Mutations in an antibody Fv against a Hymenobacter tetratricopeptide repeat protein

Target, the Hymenobacter tetratricopeptide repeat protein (unprefixed residues): MPEPMSRAEHLQWAKDRALAYVDAGDLASAGASFLSDLSKHPAIKPGTVHLLYALEALSGGLNTPDKVRAFINGTN

Starting Fv (H: heavy, L: light, each numbered sequentially): VH: EVQLQQSGAEIVRSGASVKLSCAASGFTSSHWYMHWVKQRPEQGLEWIGWINLGSGNTAYAPKFQGKATMTADTSSNTAYLQLSRLTSEDTAVYFCNGFIIDLEIDQIDYWGQGTTLTVSS VL: DVLMTQTPLSLPVSLGDQASISCRSSQSLELFEGISFLEWYLQKPGQSPKLLIYKASNRDSGVPDRFSGSGSGTDFTLKISRVEAEDLGVYYCFQGLLLPATFGGGTKLEIK

This is the structural model for those sequences.
Amino acid sequence: MPEPMSRAEHLQWAKDRALAYVDAGDLASAGASFLSDLSKHPAIKPGTVHLLYALEALSGGLNTPDKVRAFINGTN
Amino acid sequence: EVQLQQSGAEIVRSGASVKLSCAASGFTSSHWYMHWVKQRPEQGLEWIGWINLGSGNTAYAPKFQGKATMTADTSSNTAYLQLSRLTSEDTAVYFCNGFIIDLEIDQIDYWGQGTTLTVSS
Amino acid sequence: DVLMTQTPLSLPVSLGDQASISCRSSQSLELFEGISFLEWYLQKPGQSPKLLIYKASNRDSGVPDRFSGSGSGTDFTLKISRVEAEDLGVYYCFQGLLLPATFGGGTKLEIK
Repeated sequence: MPEPMSRAEHLQWAKDRALAYVDAGDLASAGASFLSDLSKHPAIKPGTVHLLYALEALSGGLNTPDKVRAFINGTN
Repeated sequence: EVQLQQSGAEIVRSGASVKLSCAASGFTSSHWYMHWVKQRPEQGLEWIGWINLGSGNTAYAPKFQGKATMTADTSSNTAYLQLSRLTSEDTAVYFCNGFIIDLEIDQIDYWGQGTTLTVSS
Repeated sequence: DVLMTQTPLSLPVSLGDQASISCRSSQSLELFEGISFLEWYLQKPGQSPKLLIYKASNRDSGVPDRFSGSGSGTDFTLKISRVEAEDLGVYYCFQGLLLPATFGGGTKLEIK
């Protein structure tokens, strides 16, 4: 694979890394991993997903593994 | 294209409750949020709260805690706003504002047509 | 609560004029990588608001390029380079970063 991934490949890679943290019970690292990886591909528009993640966190929407998993998997 | 269809105008007596709806069509599986916004006659816009249509998670402005209850039906992609113990201060147009995140397009923002609520004594 | 202060409250113009509307927030609206989460809406009489600008400077799809947003942090400006009749109405700034979300008080753009 050439050094730059496609948008779809990068997004899945970011999800897989974050979900590994969820599986390990480390929800804080899952969020940090996901948001950081999303900002590192030119075809991905960051910022708005970062805002929504913060708002969900403040509102109790990310306080279980299933909720974090759902957020990660629902991001496209 | 996403469209938001709000329920029809309501005339309701003081002290009663009302449930307004906002049905979304044409969206994908991205994150999908609904804001509710109040506008009293000839006045500005007031944020009531938002609801995540998928999870049911909510946040409310403090002024609307205990006044407003937002719910969602994920199977029909419909958000609801219930207003309780109605007074003349609740007479207003109520808007839903749908907000979808797409990492390629960024954000997509849609408004319903508004529902006029009149509270009679 | 974040206070959003718009000036002026009323902006009389002639068609073809440049218009400038200010929005100041009581707290910074910056999050992640210097992005300011400030939106501008236009509400024409009898209509729902419509998004013009998001993230302080990004035009929504279909918004004419005579509209521009600028500013960061707490100070934001919406400019219309040449006002047309379809631009008349009330402009609101909005922030959804800091709960509760808040609108500015509105600026009415109207003919002199």

All structures and outcomes here came from computational prediction, and no affinity was measured.

1. H:S29→F enlarged a CDR-H1 serine that only grazed target N76. The mutant scored about level with the starting design, which remained the current lead. The phenylalanine found no lasting contact, so its bulk apparently added nothing to the interface.

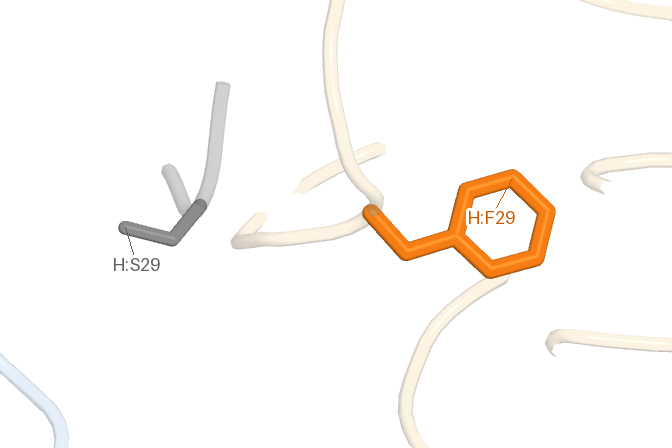
H:S29→F with the old binder overlaid on the new pose, old side chain gray and new orange; target residues, blue in close-ups, are too distant to appear. The close-ups each come from a single predicted structure, whose polar contacts are dashed; some don't hold up in repeat predictions, and the text doesn't count them.

2. L:L97→I shifted the branch point of a CDR-L3 leucine that rested against helical L51. This mutant outperformed the current lead in silico and replaced it. The isoleucine only brushed L51 and L58, but H:W50 gained packing on L58 and H:F99 on L55, while a few other contacts lapsed. Any benefit was probably indirect, through a resettling of neighboring side chains.

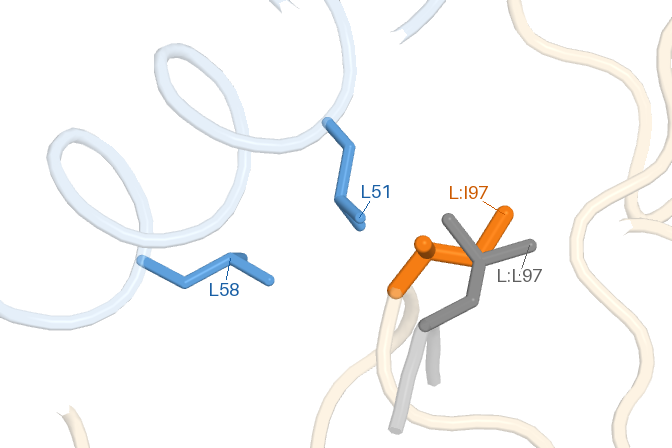
L:L97→I beside target L51 and L58.

3. L:D60→E/L:L99→T altered a CDR-L2 aspartate with no stable target contact and a CDR-L3 leucine lying against L58. The pair was predicted to bind worse than the current lead. H:W50 lost its hold on L58, the threonine scarcely reached that residue, and L:E60 made no lasting contact. Thinner hydrophobic cover was a plausible cause, though neither mutation was tested alone.

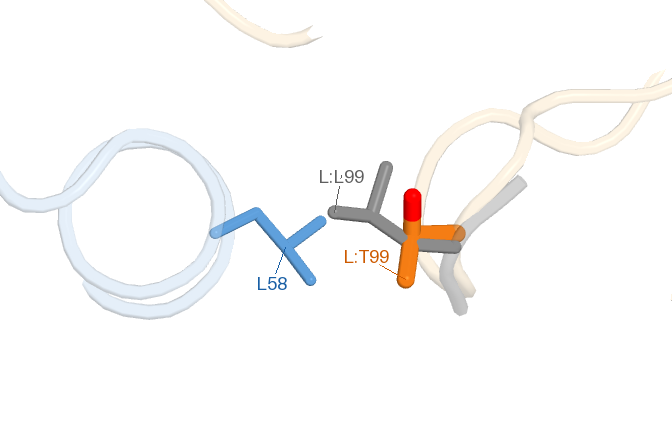
L:L99→T beside target L58.

4. H:N52→D/H:E104→G/L:L99→T replaced a CDR-H2 hydrogen-bond partner of E56, a CDR-H3 glutamate salt-bridged to R7, and the leucine against L58. By the model, the mutant was far less likely to bind, and it could not be placed reliably on the target. Aspartate may have repelled E56, and glycine may have loosened the loop, but their effects could not be separated from the threonine's.

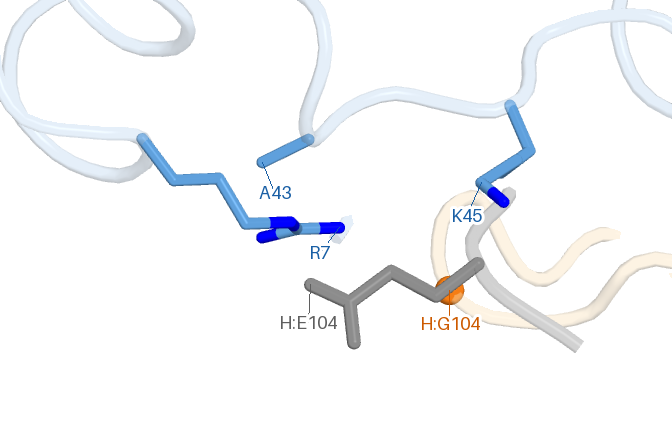
H:E104→G with target R7, A43 and K45.

5. H:G54→R/H:D109→N/L:L99→T changed two residues without lasting target contacts, in CDR-H2 and CDR-H3, along with the leucine against L58. The result was inferior by the score. The arginine merely skimmed G74, the asparagine engaged nothing, and the threonine again hardly met L58. All three mutants carrying L:T99 had fallen behind, suggesting that this spot preferred a larger nonpolar side chain.

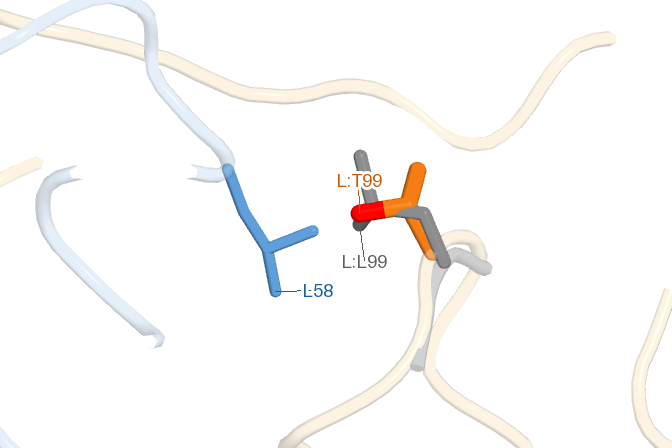
L:L99→T near target L58.

6. H:T58→L/H:E104→A exchanged a CDR-H2 threonine at the fringe of S59 and the glutamate paired with R7. Predicted binding was essentially unchanged, and the current lead stayed. The leucine remained peripheral, while the alanine made only glancing contact with R7, A43 and K45. The salt bridge therefore seemed dispensable, unless the leucine had offset its loss.

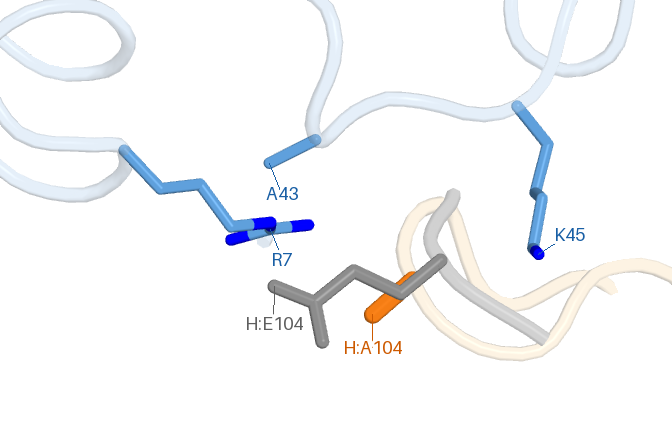
H:E104→A with target R7, A43 and K45.

7. H:L103→A shortened a CDR-H3 leucine that nestled among I44, T48, V49 and N76 and formed a backbone hydrogen bond with K45. The mutant underperformed in silico. Alanine kept the backbone bond but gave up the packing. This isolated mutation implied that the side chain mattered in its own right, presumably by filling a partly hydrophobic recess between the target's loops and helix.

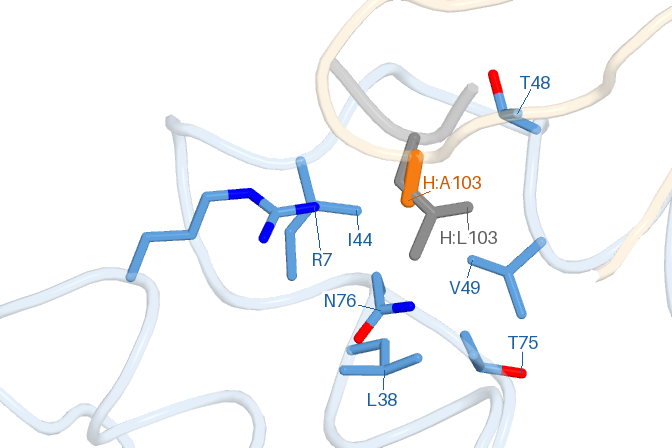
H:L103→A amid target R7, L38, I44, T48, V49, T75 and N76.

8. H:H31→G/H:Y33→H/H:E104→Y involved two CDR-H1 rings and the glutamate facing R7. H:H31 had touched L52, G74 and T75, and H:Y33 had covered L52 and L55 while hydrogen-bonding to E56. The model judged this mutant less likely to bind. Glycine shed nearly all the histidine's contacts, and H:H33 retained L55 and E56 but lost L52. Although H:Y104 lay against R7, A43 and I44, that may not have repaid the packing lost in CDR-H1.

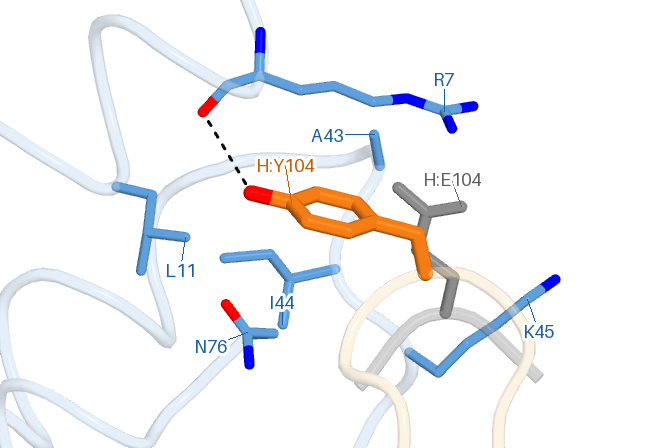
H:E104→Y with target R7, L11, A43, I44, K45 and N76.

9. H:F99→L/L:F32→Y changed a CDR-H3 phenylalanine on L51 and L55 and a CDR-L1 phenylalanine on G47 and H50. The mutant was predicted to bind better and became the current lead, with both mutations carried forward. The leucine only grazed L55, whereas the tyrosine kept the old ring's contacts and extended to S39 and P46. Its hydroxyl plausibly suited this more polar edge, although the pair did not isolate its contribution.

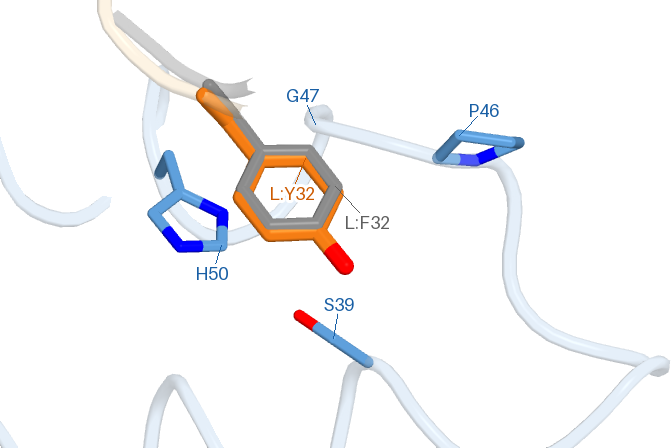
L:F32→Y against target S39, P46, G47 and H50.

10. L:Y32→F/L:I97→L restored two starting residues, replacing the tyrosine that spanned S39, P46, G47 and H50 and the isoleucine that brushed L51 and L58. By the score, this mutant was greatly inferior. The phenylalanine lost S39 and P46, the leucine's contacts stayed faint, and H:W50 lost both L58 and a hydrogen bond to S59. The missing hydroxyl was a likely contributor, but both reversions could have played a part.

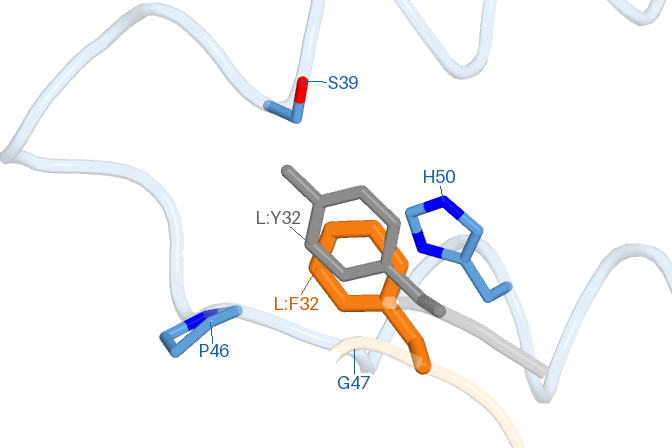
L:Y32→F with target S39, P46, G47 and H50.

11. H:Y33→R put a positive charge in place of the ring that covered L52 and L55 and hydrogen-bonded to E56. It underperformed the current lead in silico. Arginine formed a salt bridge with E56 and still met L55 but, like histidine earlier, left L52. Charge pairing apparently could not substitute for a broad aromatic face on the helix.

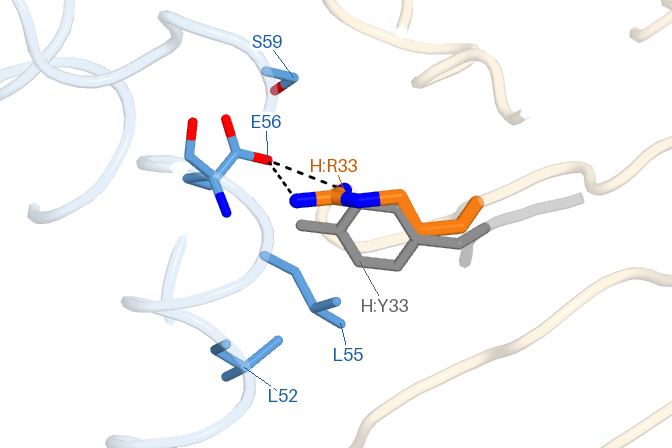
H:Y33→R with target L52, L55, E56 and S59.

12. H:E104→A/H:Q107→Y/L:Y32→F altered the salt-bridge partner of R7, a CDR-H3 glutamine against L51, and the tyrosine reaching S39 and P46. Binding was predicted to be worse. The salt bridge disappeared, H:Y107 simply took over the L51 contact, and L:F32 kept S39 but lost P46. Since H:A104 had been tolerated before, suspicion fell more on the other two mutations.

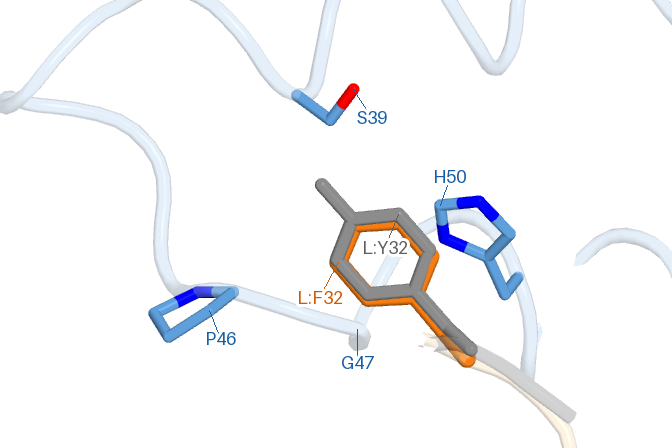
L:Y32→F beside target S39, P46, G47 and H50.

13. H:I101→L/H:L103→D/L:F37→L changed a CDR-H3 isoleucine on L51 and L52, the leucine lodged against T48 and V49, and a CDR-L1 phenylalanine on G47 and L51. The mutant was much less likely to bind, by the model, and no dependable binding arrangement emerged. Burying aspartate in a leucine's place would be costly, making H:D103 the likeliest cause, though the lost light-chain ring may also have mattered.

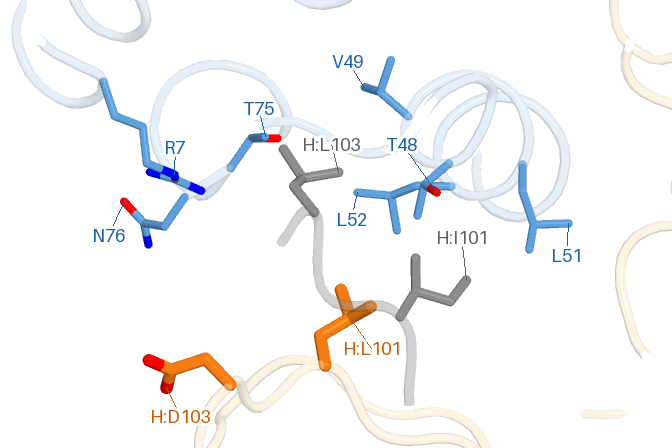
H:L103→D and H:I101→L, overlaid on the earlier design's pose, with target R7, T48, V49, L51, L52, T75 and N76.

14. H:E104→D/L:Y32→I shortened the acid paired with R7 and replaced the tyrosine spanning S39, P46, G47 and H50. The score placed it below the current lead. Aspartate preserved the salt bridge, but isoleucine reached only G47 and H50. The lost reach toward S39 and P46 was thus the more evident explanation.

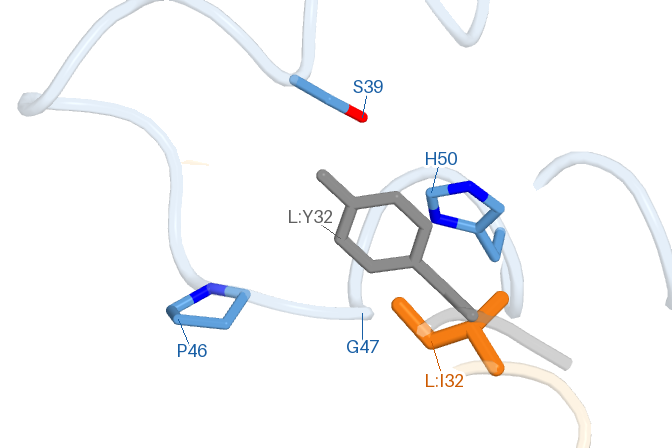
L:Y32→I with target S39, P46, G47 and H50.

15. H:T58→K/H:I101→L/L:I97→L changed the threonine bordering S59, the isoleucine on L51 and L52, and the isoleucine grazing L51 and L58. This combination was superior by the score, and all three mutations passed into the current lead. H:L101 lay against T48, V49 and L52, L:L97 settled on L51, and the lysine stayed peripheral. H:S29 and H:S30 also gained hydrogen bonds to N76. A closer fit along the helix may have helped, but H:L101 and L:L97 had each appeared in a poorer mutant, so neither guaranteed a gain.

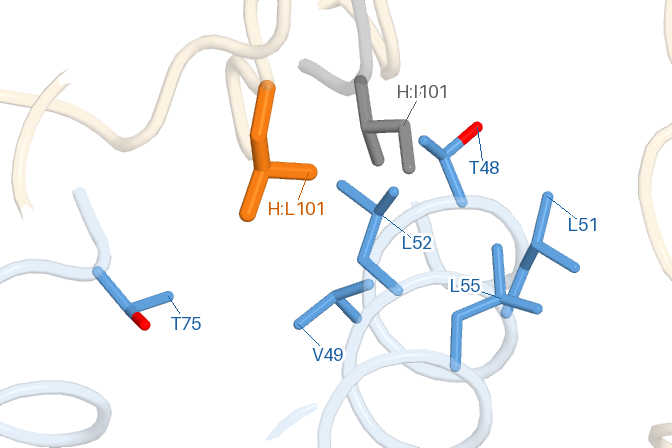
H:I101→L with target T48, V49, L51, L52, L55 and T75.

16. H:L101→I/H:I105→V/L:Y32→F replaced the leucine on T48, V49 and L52, a CDR-H3 isoleucine just touching K45, and the tyrosine, which now hydrogen-bonded to S39 and rested on P46 and H50. The mutant was predicted to bind far worse. H:I101 traded T48 and V49 for L51, the valine made no lasting contact, and the phenylalanine lost S39 and P46. The drop fitted a preference for H:L101 and L:Y32 without showing how much each contributed.

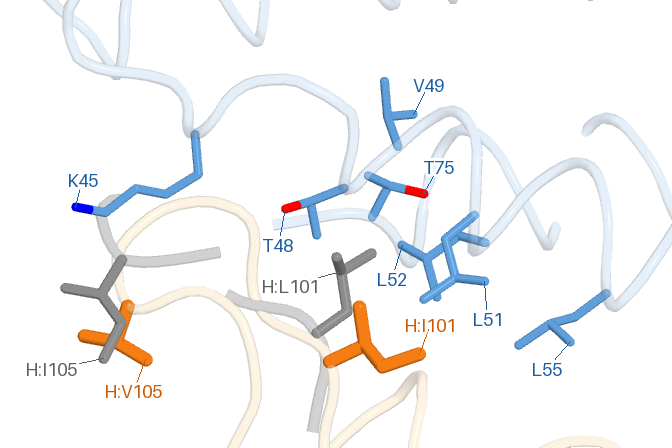
H:L101→I and H:I105→V with target K45, T48, V49, L51, L52, L55 and T75.

Mutant 15 was the best design overall, with a confidently modelled interface, and it far outperformed the starting Fv in silico. Its net mutations were H:T58→K/H:F99→L/H:I101→L/L:F32→Y.

Final design: VH: EVQLQQSGAEIVRSGASVKLSCAASGFTSSHWYMHWVKQRPEQGLEWIGWINLGSGNKAYAPKFQGKATMTADTSSNTAYLQLSRLTSEDTAVYFCNGLILDLEIDQIDYWGQGTTLTVSS VL: DVLMTQTPLSLPVSLGDQASISCRSSQSLELYEGISFLEWYLQKPGQSPKLLIYKASNRDSGVPDRFSGSGSGTDFTLKISRVEAEDLGVYYCFQGLLLPATFGGGTKLEIK

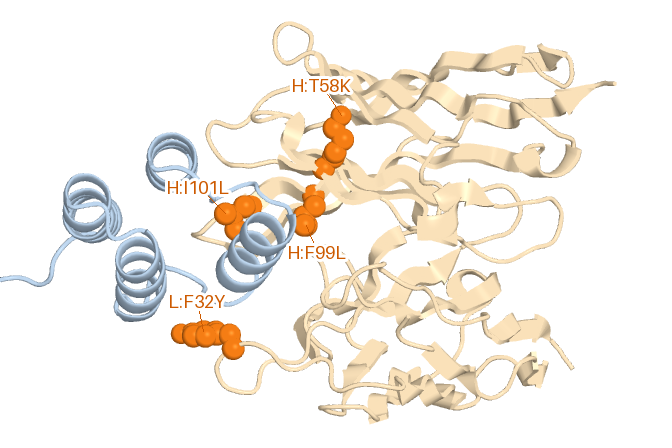
The final complex, with the target pale blue, the binder pale orange and side chains that differ from the start as orange spheres.

The predictions favored nonpolar cover along the target helix bearing V49, L51, L52 and L55, with polar groups at its margins. Leucine suited H:103, in the recess by I44 and V49, and in the final combination it also suited H:101. L:99 appeared to need a leucine-sized hydrophobe, while the choice between leucine and isoleucine at L:97 depended on context. Tyrosine was preferred at H:33, where it covered L52 and hydrogen-bonded to E56, and at L:32, where it reached S39 and P46, although L:32 was never varied alone. H:W50 and L:F37 supplied further aromatic packing, and H:N52 and H:N57 offered neutral hydrogen bonds to E56.

The predictions argued against shrinking H:103 or trading H:Y33 for a salt bridge. From combined mutations only, they also disfavored acids at H:103 or H:52, threonine at L:99 and any tested replacement of L:Y32. H:29 and H:58 appeared tolerant, and the charge pair between H:E104 and R7 seemed to count for less than well-fitted packing.